User: The target is a CopG family transcriptional regulator from Chloroflexota: MGDDLQFKPVQHSVKLTDEAWAATLERAELESTTASEICERLLKHYLALEEKPARYLPPSGVTRRKRSVYVTRPVWAAARAQKVQEQRSVSAILEQLLRGYLGLDLGRPVDKAPDR
The starting design is a 66-residue minibinder: SEIAEIVNMNIAKRGPNADDEDELYRTAKDVLRDELGIDASPDTIRAIVKDFMRIMDANGDDGDDS

Here is the predicted structure of the unmutated complex.
């Protein structure tokens, strides 16, 4: 709680499918919050896990569109570091987290994902 | 700059497609009226949209994961 009061969210650009983003906006309204706060919360939780779950990429052949999300600098920096280890974009990480949270199909599994 | 940030956060909150300049324009116009009581000129709204898009380009993740 105190950490969030010290860090102002900053605007970032992610590419997310219409399905995941529309569902996120709907959930934010139901929870009386914002899509950005949901994204921040899910990223924080994911990045704190000692063992990450199986990785997914967004569904094949589905257009991803540019979305504005506000995420605190420490969380975004950690997500950027994690994307290097996972060999997928922050957008792909976020798409998976949103889909899992919202009960949507996770997309394409990444068997034998790069680990360097 | 505080006002610009409030406007940008409210644009983002509404969730427009940031690739769609017309949708951004309509959203920015609505944000200014709804949140600040401002009925801005078209040129002012277009300036806000261009700045929003500039920030998005500067702070972007590529999103391509083939």
Where do they meet?

Expert: The site spans the target's strand residues Q11 to K15 and R65 to Y70, nearby helix residues such as W21, W76 and K83, and the loop at R88 and S89. All structures and binding changes here are computed, not measured. Each mutant is compared with the baseline, the best design so far. Edited residues are the binder's, and the residues they touch are the target's.

User: E5 forms a salt bridge with target K8, while N8 grazes Q11 and Y70. Do E5Q and N8D raise predicted binding?

Expert: They don't; they lower it. Q5 keeps a hydrogen bond to K8, but binder D19 loses its salt bridge to K66. Weaker charge pairing may be responsible.

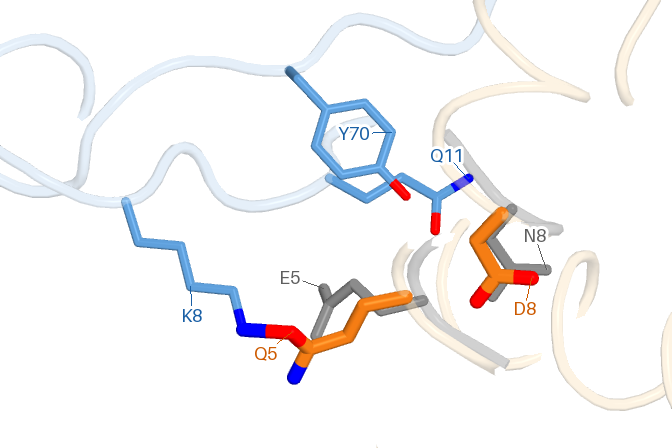
E5Q and N8D near target K8, Q11 and Y70, with old side chains gray, new ones orange and target residues blue. Each close-up shows one of several predicted models, with close polar atoms joined by dashes; the discussion ignores those that don't recur across predictions.

User: P16 brushes K66, and N59 hydrogen-bonds to the backbone of Q11 and S13. Would P16L with N59H be a gain or a loss?

Expert: A large predicted loss, with no reliable pose. Losing proline's rigidity or asparagine's fit against the strand could explain it.

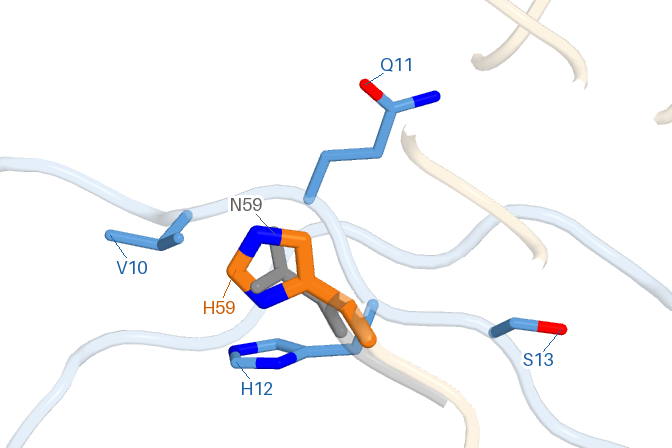
N59H beside target Q11, H12 and S13.

User: N17 rests against R65. Does P16R with N17M improve on the baseline?

Expert: No, predicted binding declines sharply, and the binder's placement is uncertain. Proline's removal is again a suspect, as is adding positive charge near R65, K66 and R67.

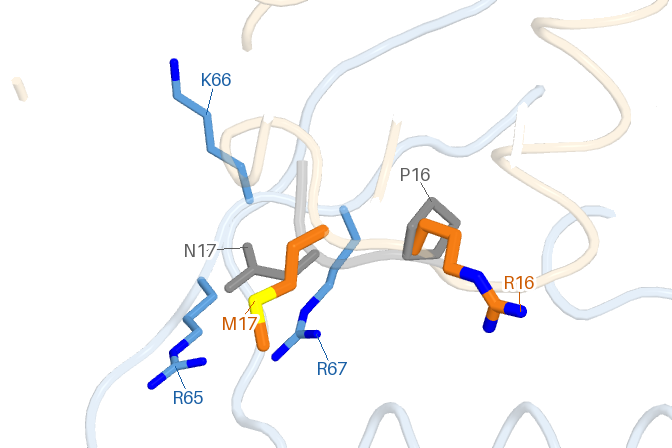
P16R and N17M near target R65, K66 and R67.

User: G15's backbone hydrogen-bonds to W21, and D57 pairs with K66. Give a verdict on G15V with D57S: tighter, looser or the same?

Expert: Much looser in the prediction, which finds no dependable pose. Valine may strain a glycine turn, and serine cannot form the salt bridge.

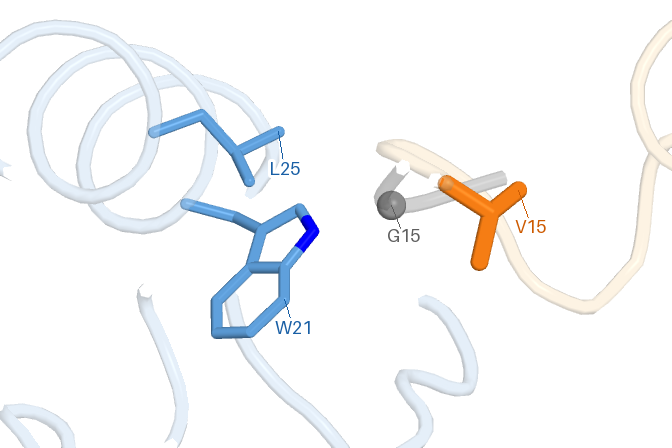
G15V beside target W21 and L25.

User: M9 lies against Y70, and F52 against Q11 and S68. Do M9L and F52N reduce predicted affinity?

Expert: No, they raise it, and this becomes the baseline. L9 keeps the packing and adds a backbone hydrogen bond to Y70. N52 hydrogen-bonds to Q11, and binder M56 gains a backbone bond to S13, though D19 loses its salt bridge. An amide plausibly suits polar Q11 better than a phenyl ring, but either edit could be responsible.

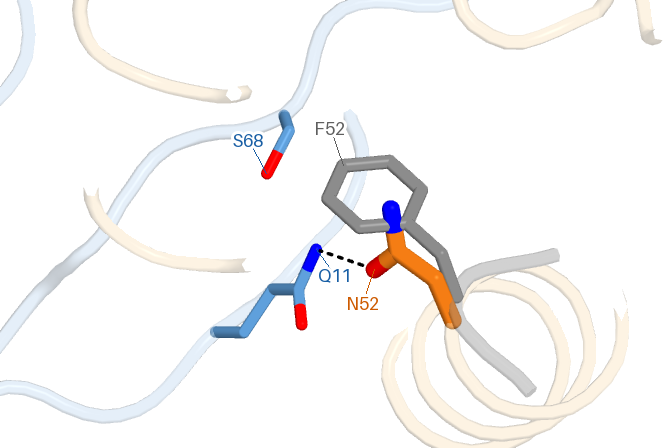
F52N beside target Q11 and S68.

User: E5 still pairs with K8, and G15 bonds to W21. With E5Q and G15F, would binding remain the same?

Expert: No, it is expected to drop steeply, with no credible pose. E5Q appeared earlier without disrupting docking, so suspicion falls on replacing glycine.

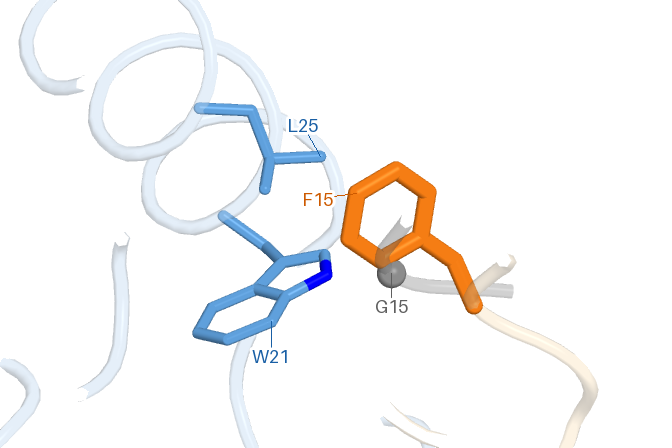
G15F beside target W21 and L25.

User: N52 bonds to Q11, and M56 nestles against Q11, S13 and S68. Do N52E and M56I raise binding?

Expert: They don't; the prediction is far weaker. E52 still bonds to Q11, but I56 trades S68 for K66, and binder L9 and D19 lose hydrogen bonds to Y70 and K66. Branched isoleucine may seat the helix differently from flexible methionine.

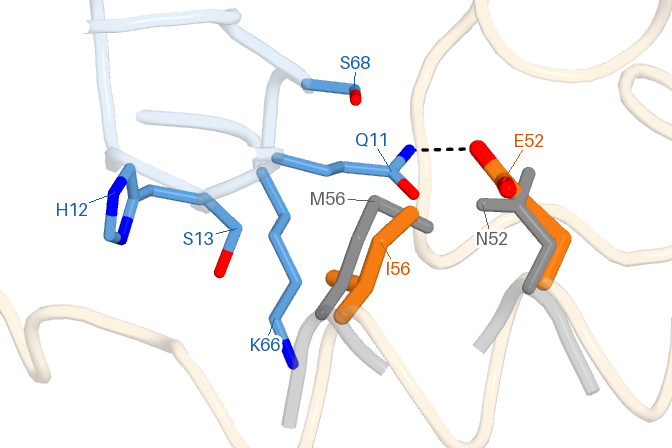
N52E and M56I near target Q11, S13, K66 and S68.

User: N52 and I55 both contact Q11. Is N52H with I55A a gain or a loss?

Expert: A heavy computed loss. Both new residues only skim Q11, and binder M56 loses its bond to S13. Q11 probably benefits from having both a polar partner and a nonpolar surface.

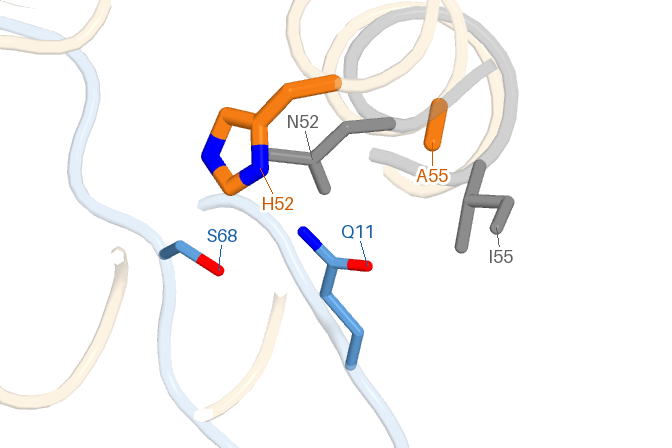
N52H and I55A near target Q11 and S68.

User: D65 touches L57, pairs with R64 and hydrogen-bonds to S89. Does D65E improve binding when N52F also replaces the Q11-bonding asparagine?

Expert: No, modelled binding declines greatly. F52 returns to Q11 and S68 without a hydrogen bond, and E65 holds no lasting contact. Glutamate's extra carbon may overshoot the site that aspartate fits.

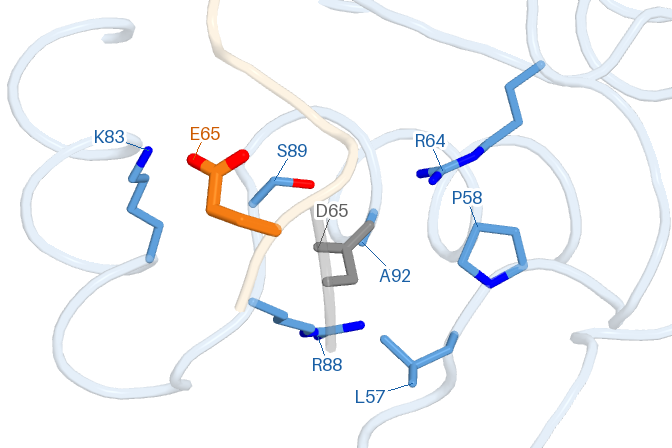
D65E near target L57, R64, R88 and S89.

User: Now D65E comes with E5A, which replaces the partner of K8. Tighter, looser or the same?

Expert: Looser, as predicted binding goes. A5 just brushes Y70, and E65 merely leans on S89. Both salt bridges disappear, which likely accounts for the decline.

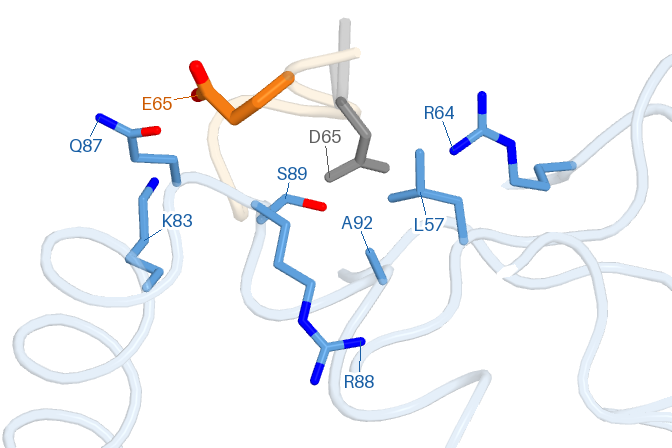
D65E near target R64, K83, R88 and S89.

User: L9 contacts Y70, and N52 bonds to Q11. Do L9I and N52W reduce affinity?

Expert: Yes, predicted affinity falls a long way, and no trustworthy pose emerges. Tryptophan may be too bulky beside Q11, although isoleucine could contribute.

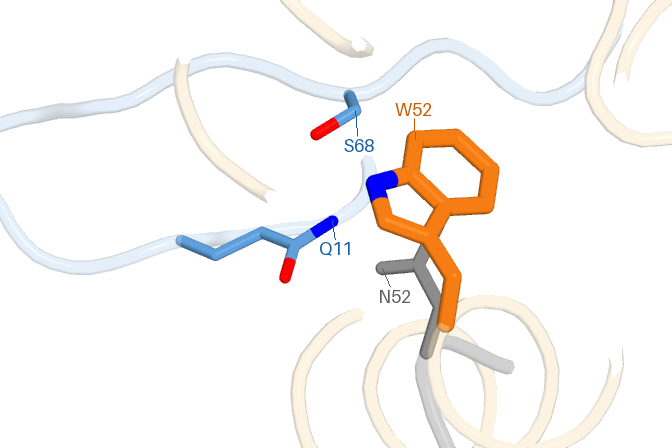
N52W beside target Q11 and S68.

User: L9 packs against and bonds to Y70, while R46 has no stable target contact. With L9Q and R46K, would binding stay the same?

Expert: No, it is predicted to increase, making this the baseline. Q9 keeps the packing without the backbone bond, and binder E5 now hydrogen-bonds to Y70. Glutamine may suit tyrosine's partly polar character. K46 stays off the target, so contacts cannot explain any part it plays.

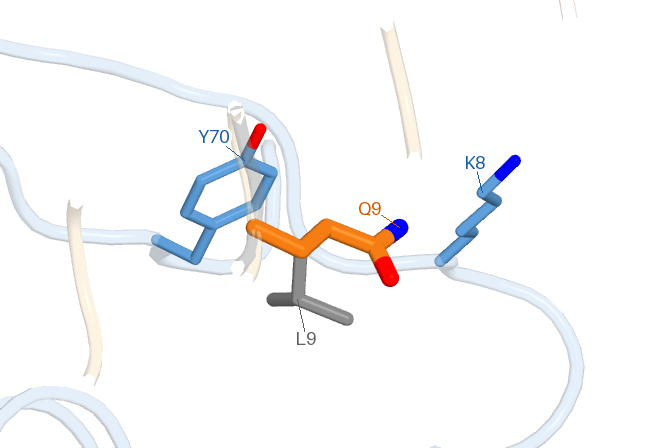
L9Q near target K8 and Y70.

User: R14 grazes L25, while N59 bonds to Q11's backbone and touches H12. Do R14N and N59F raise binding?

Expert: They don't; predicted binding plunges, and docking is unresolved. Phenylalanine's ring cannot hydrogen-bond as an amide does and may crowd the strand.

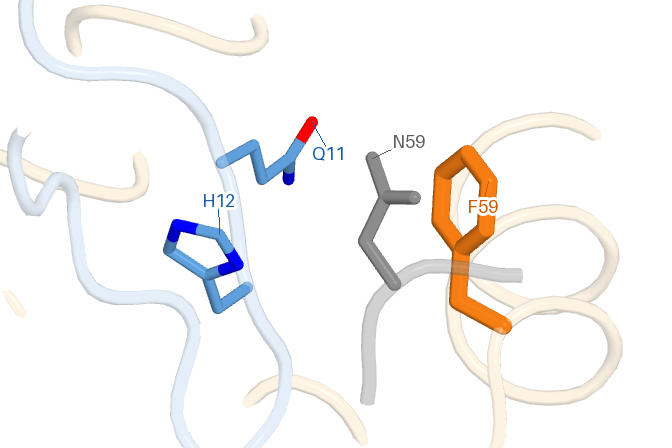
N59F beside target Q11 and H12.

User: Q9 rests on Y70, and N59 holds Q11 and H12. Is Q9M with N59H a gain or a loss?

Expert: A large loss in the model. M9 adds a backbone bond to Y70, while H59 bonds backbone to backbone with S13 but lets go of Q11. Histidine probably cannot reproduce asparagine's geometry.

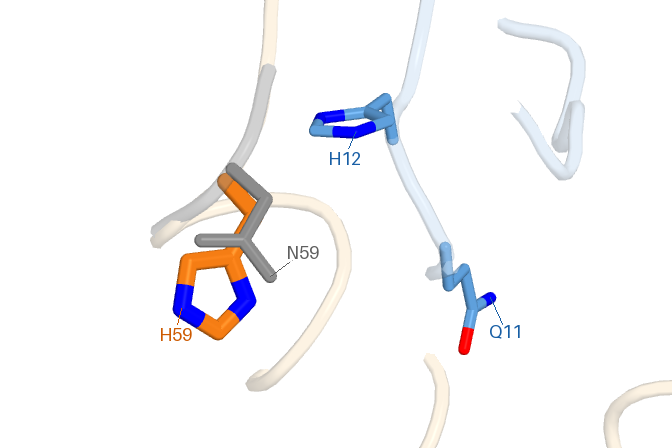
N59H beside target Q11 and H12.

User: D64 lightly touches S89. Does D64K, together with Q9N at the Y70 contact, improve binding?

Expert: No, the prediction declines steeply. N9 gains a backbone bond to Y70, and binder E5 switches from Y70 to K8. K64 still only brushes S89. The contacts explain little, though lysine may be unwelcome near this basic surface.

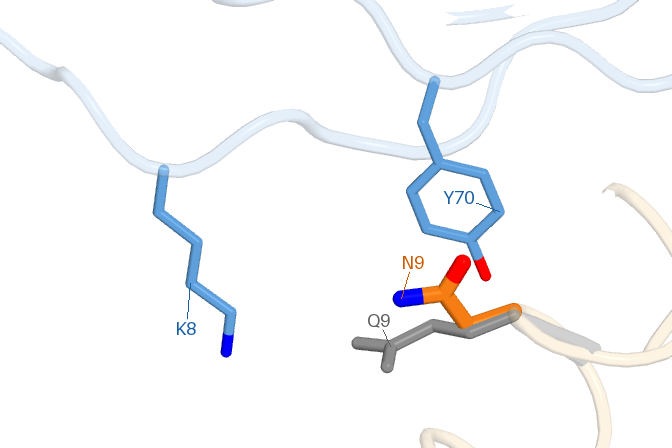
Q9N near target K8 and Y70.

User: K13 lies against T34, and G63 skims K15, R64, S89 and S91. What is the verdict on K13L with G63Q?

Expert: Far looser by prediction. L13 keeps T34 and Q63 presses on S89, but binder D61 loses its hydrogen bonds to S91, despite gaining a salt bridge to R80. Replacing glycine may distort this loop.

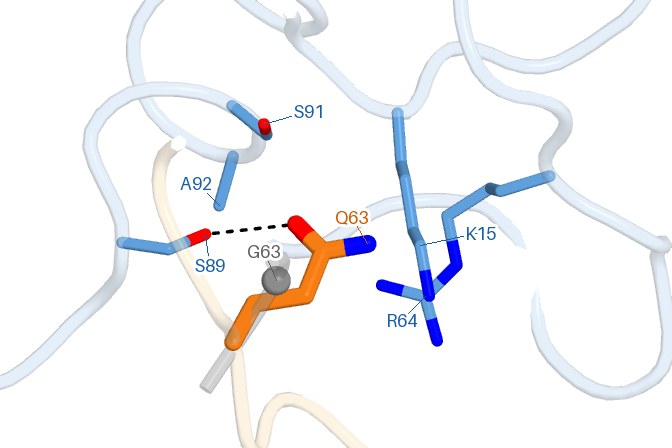
G63Q near target K15, R64, S89 and S91.

User: D62 grazes K15, and S66 makes no lasting contact. Do D62E and S66N reduce affinity?

Expert: Yes, they reduce computed affinity. E62 bonds to S13 and packs against K15, while N66 brushes L57 and R108. Binder D61 again swaps S91 for R80, suggesting that the added contacts cost it a better position.

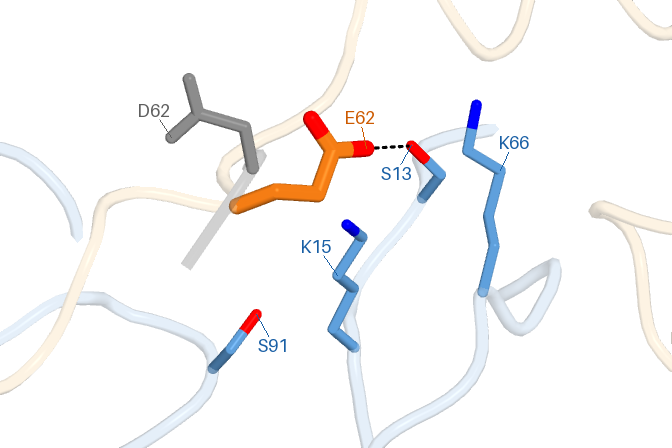
D62E near target S13, K15, K66 and S91.

User: M56 covers Q11, S13 and S68. D61 pairs with K83, touches W76, and bonds to S13, V90 and S91. With M56H and D61F, would binding remain the same?

Expert: No, it is expected to fall drastically, with no convincing pose. Phenylalanine cannot supply the carboxylate's salt bridge or hydrogen bonds, and histidine may fit the strands poorly.

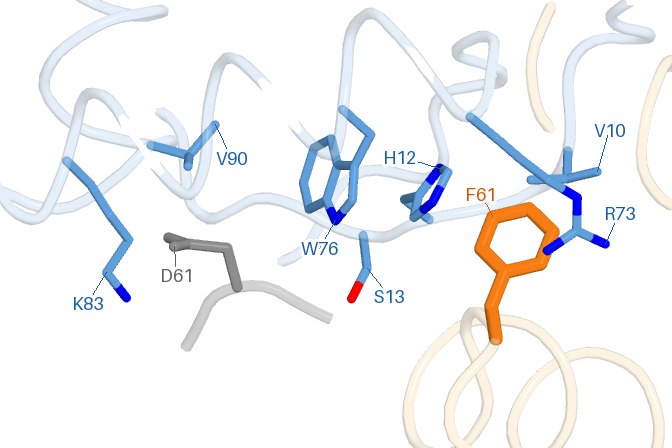
D61F laid onto the earlier design's pose, near target S13, W76, K83 and V90.

User: Which design is best overall?

Expert: The one carrying M9Q, R46K and F52N. It is predicted to bind far better than the start, with a confidently modelled interface: SEIAEIVNQNIAKRGPNADDEDELYRTAKDVLRDELGIDASPDTIKAIVKDNMRIMDANGDDGDDS

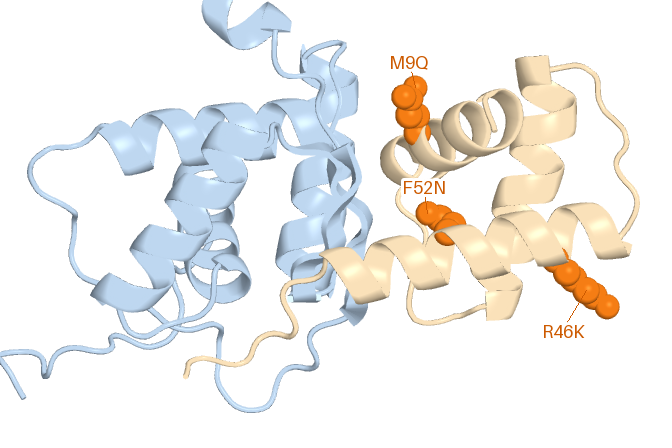
The final complex, target pale blue and binder pale orange, with side chains that differ from the start as orange spheres.

User: What does this target want from a binder?

Expert: Edits always came in pairs, so preferences at single positions are inferred. Along the target's strands, the predictions favor small amides at binder positions 52 and 59 to hydrogen-bond with Q11, supported by nonpolar I55 and flexible M56. Target Y70 is best served by binder Q9 and E5, alongside A12.

The target's basic surface favors acids: binder D57 for K66, D61 for K83 and the V90 and S91 backbone, and short D65 for S89. The predictions also favor keeping binder G15, P16 and G63, which probably shape the loops. They argue against rings at 52, 56, 59 and 61, longer acids at 62 and 65, lysine at 64, and new contacts that cost D61 its hold on S91.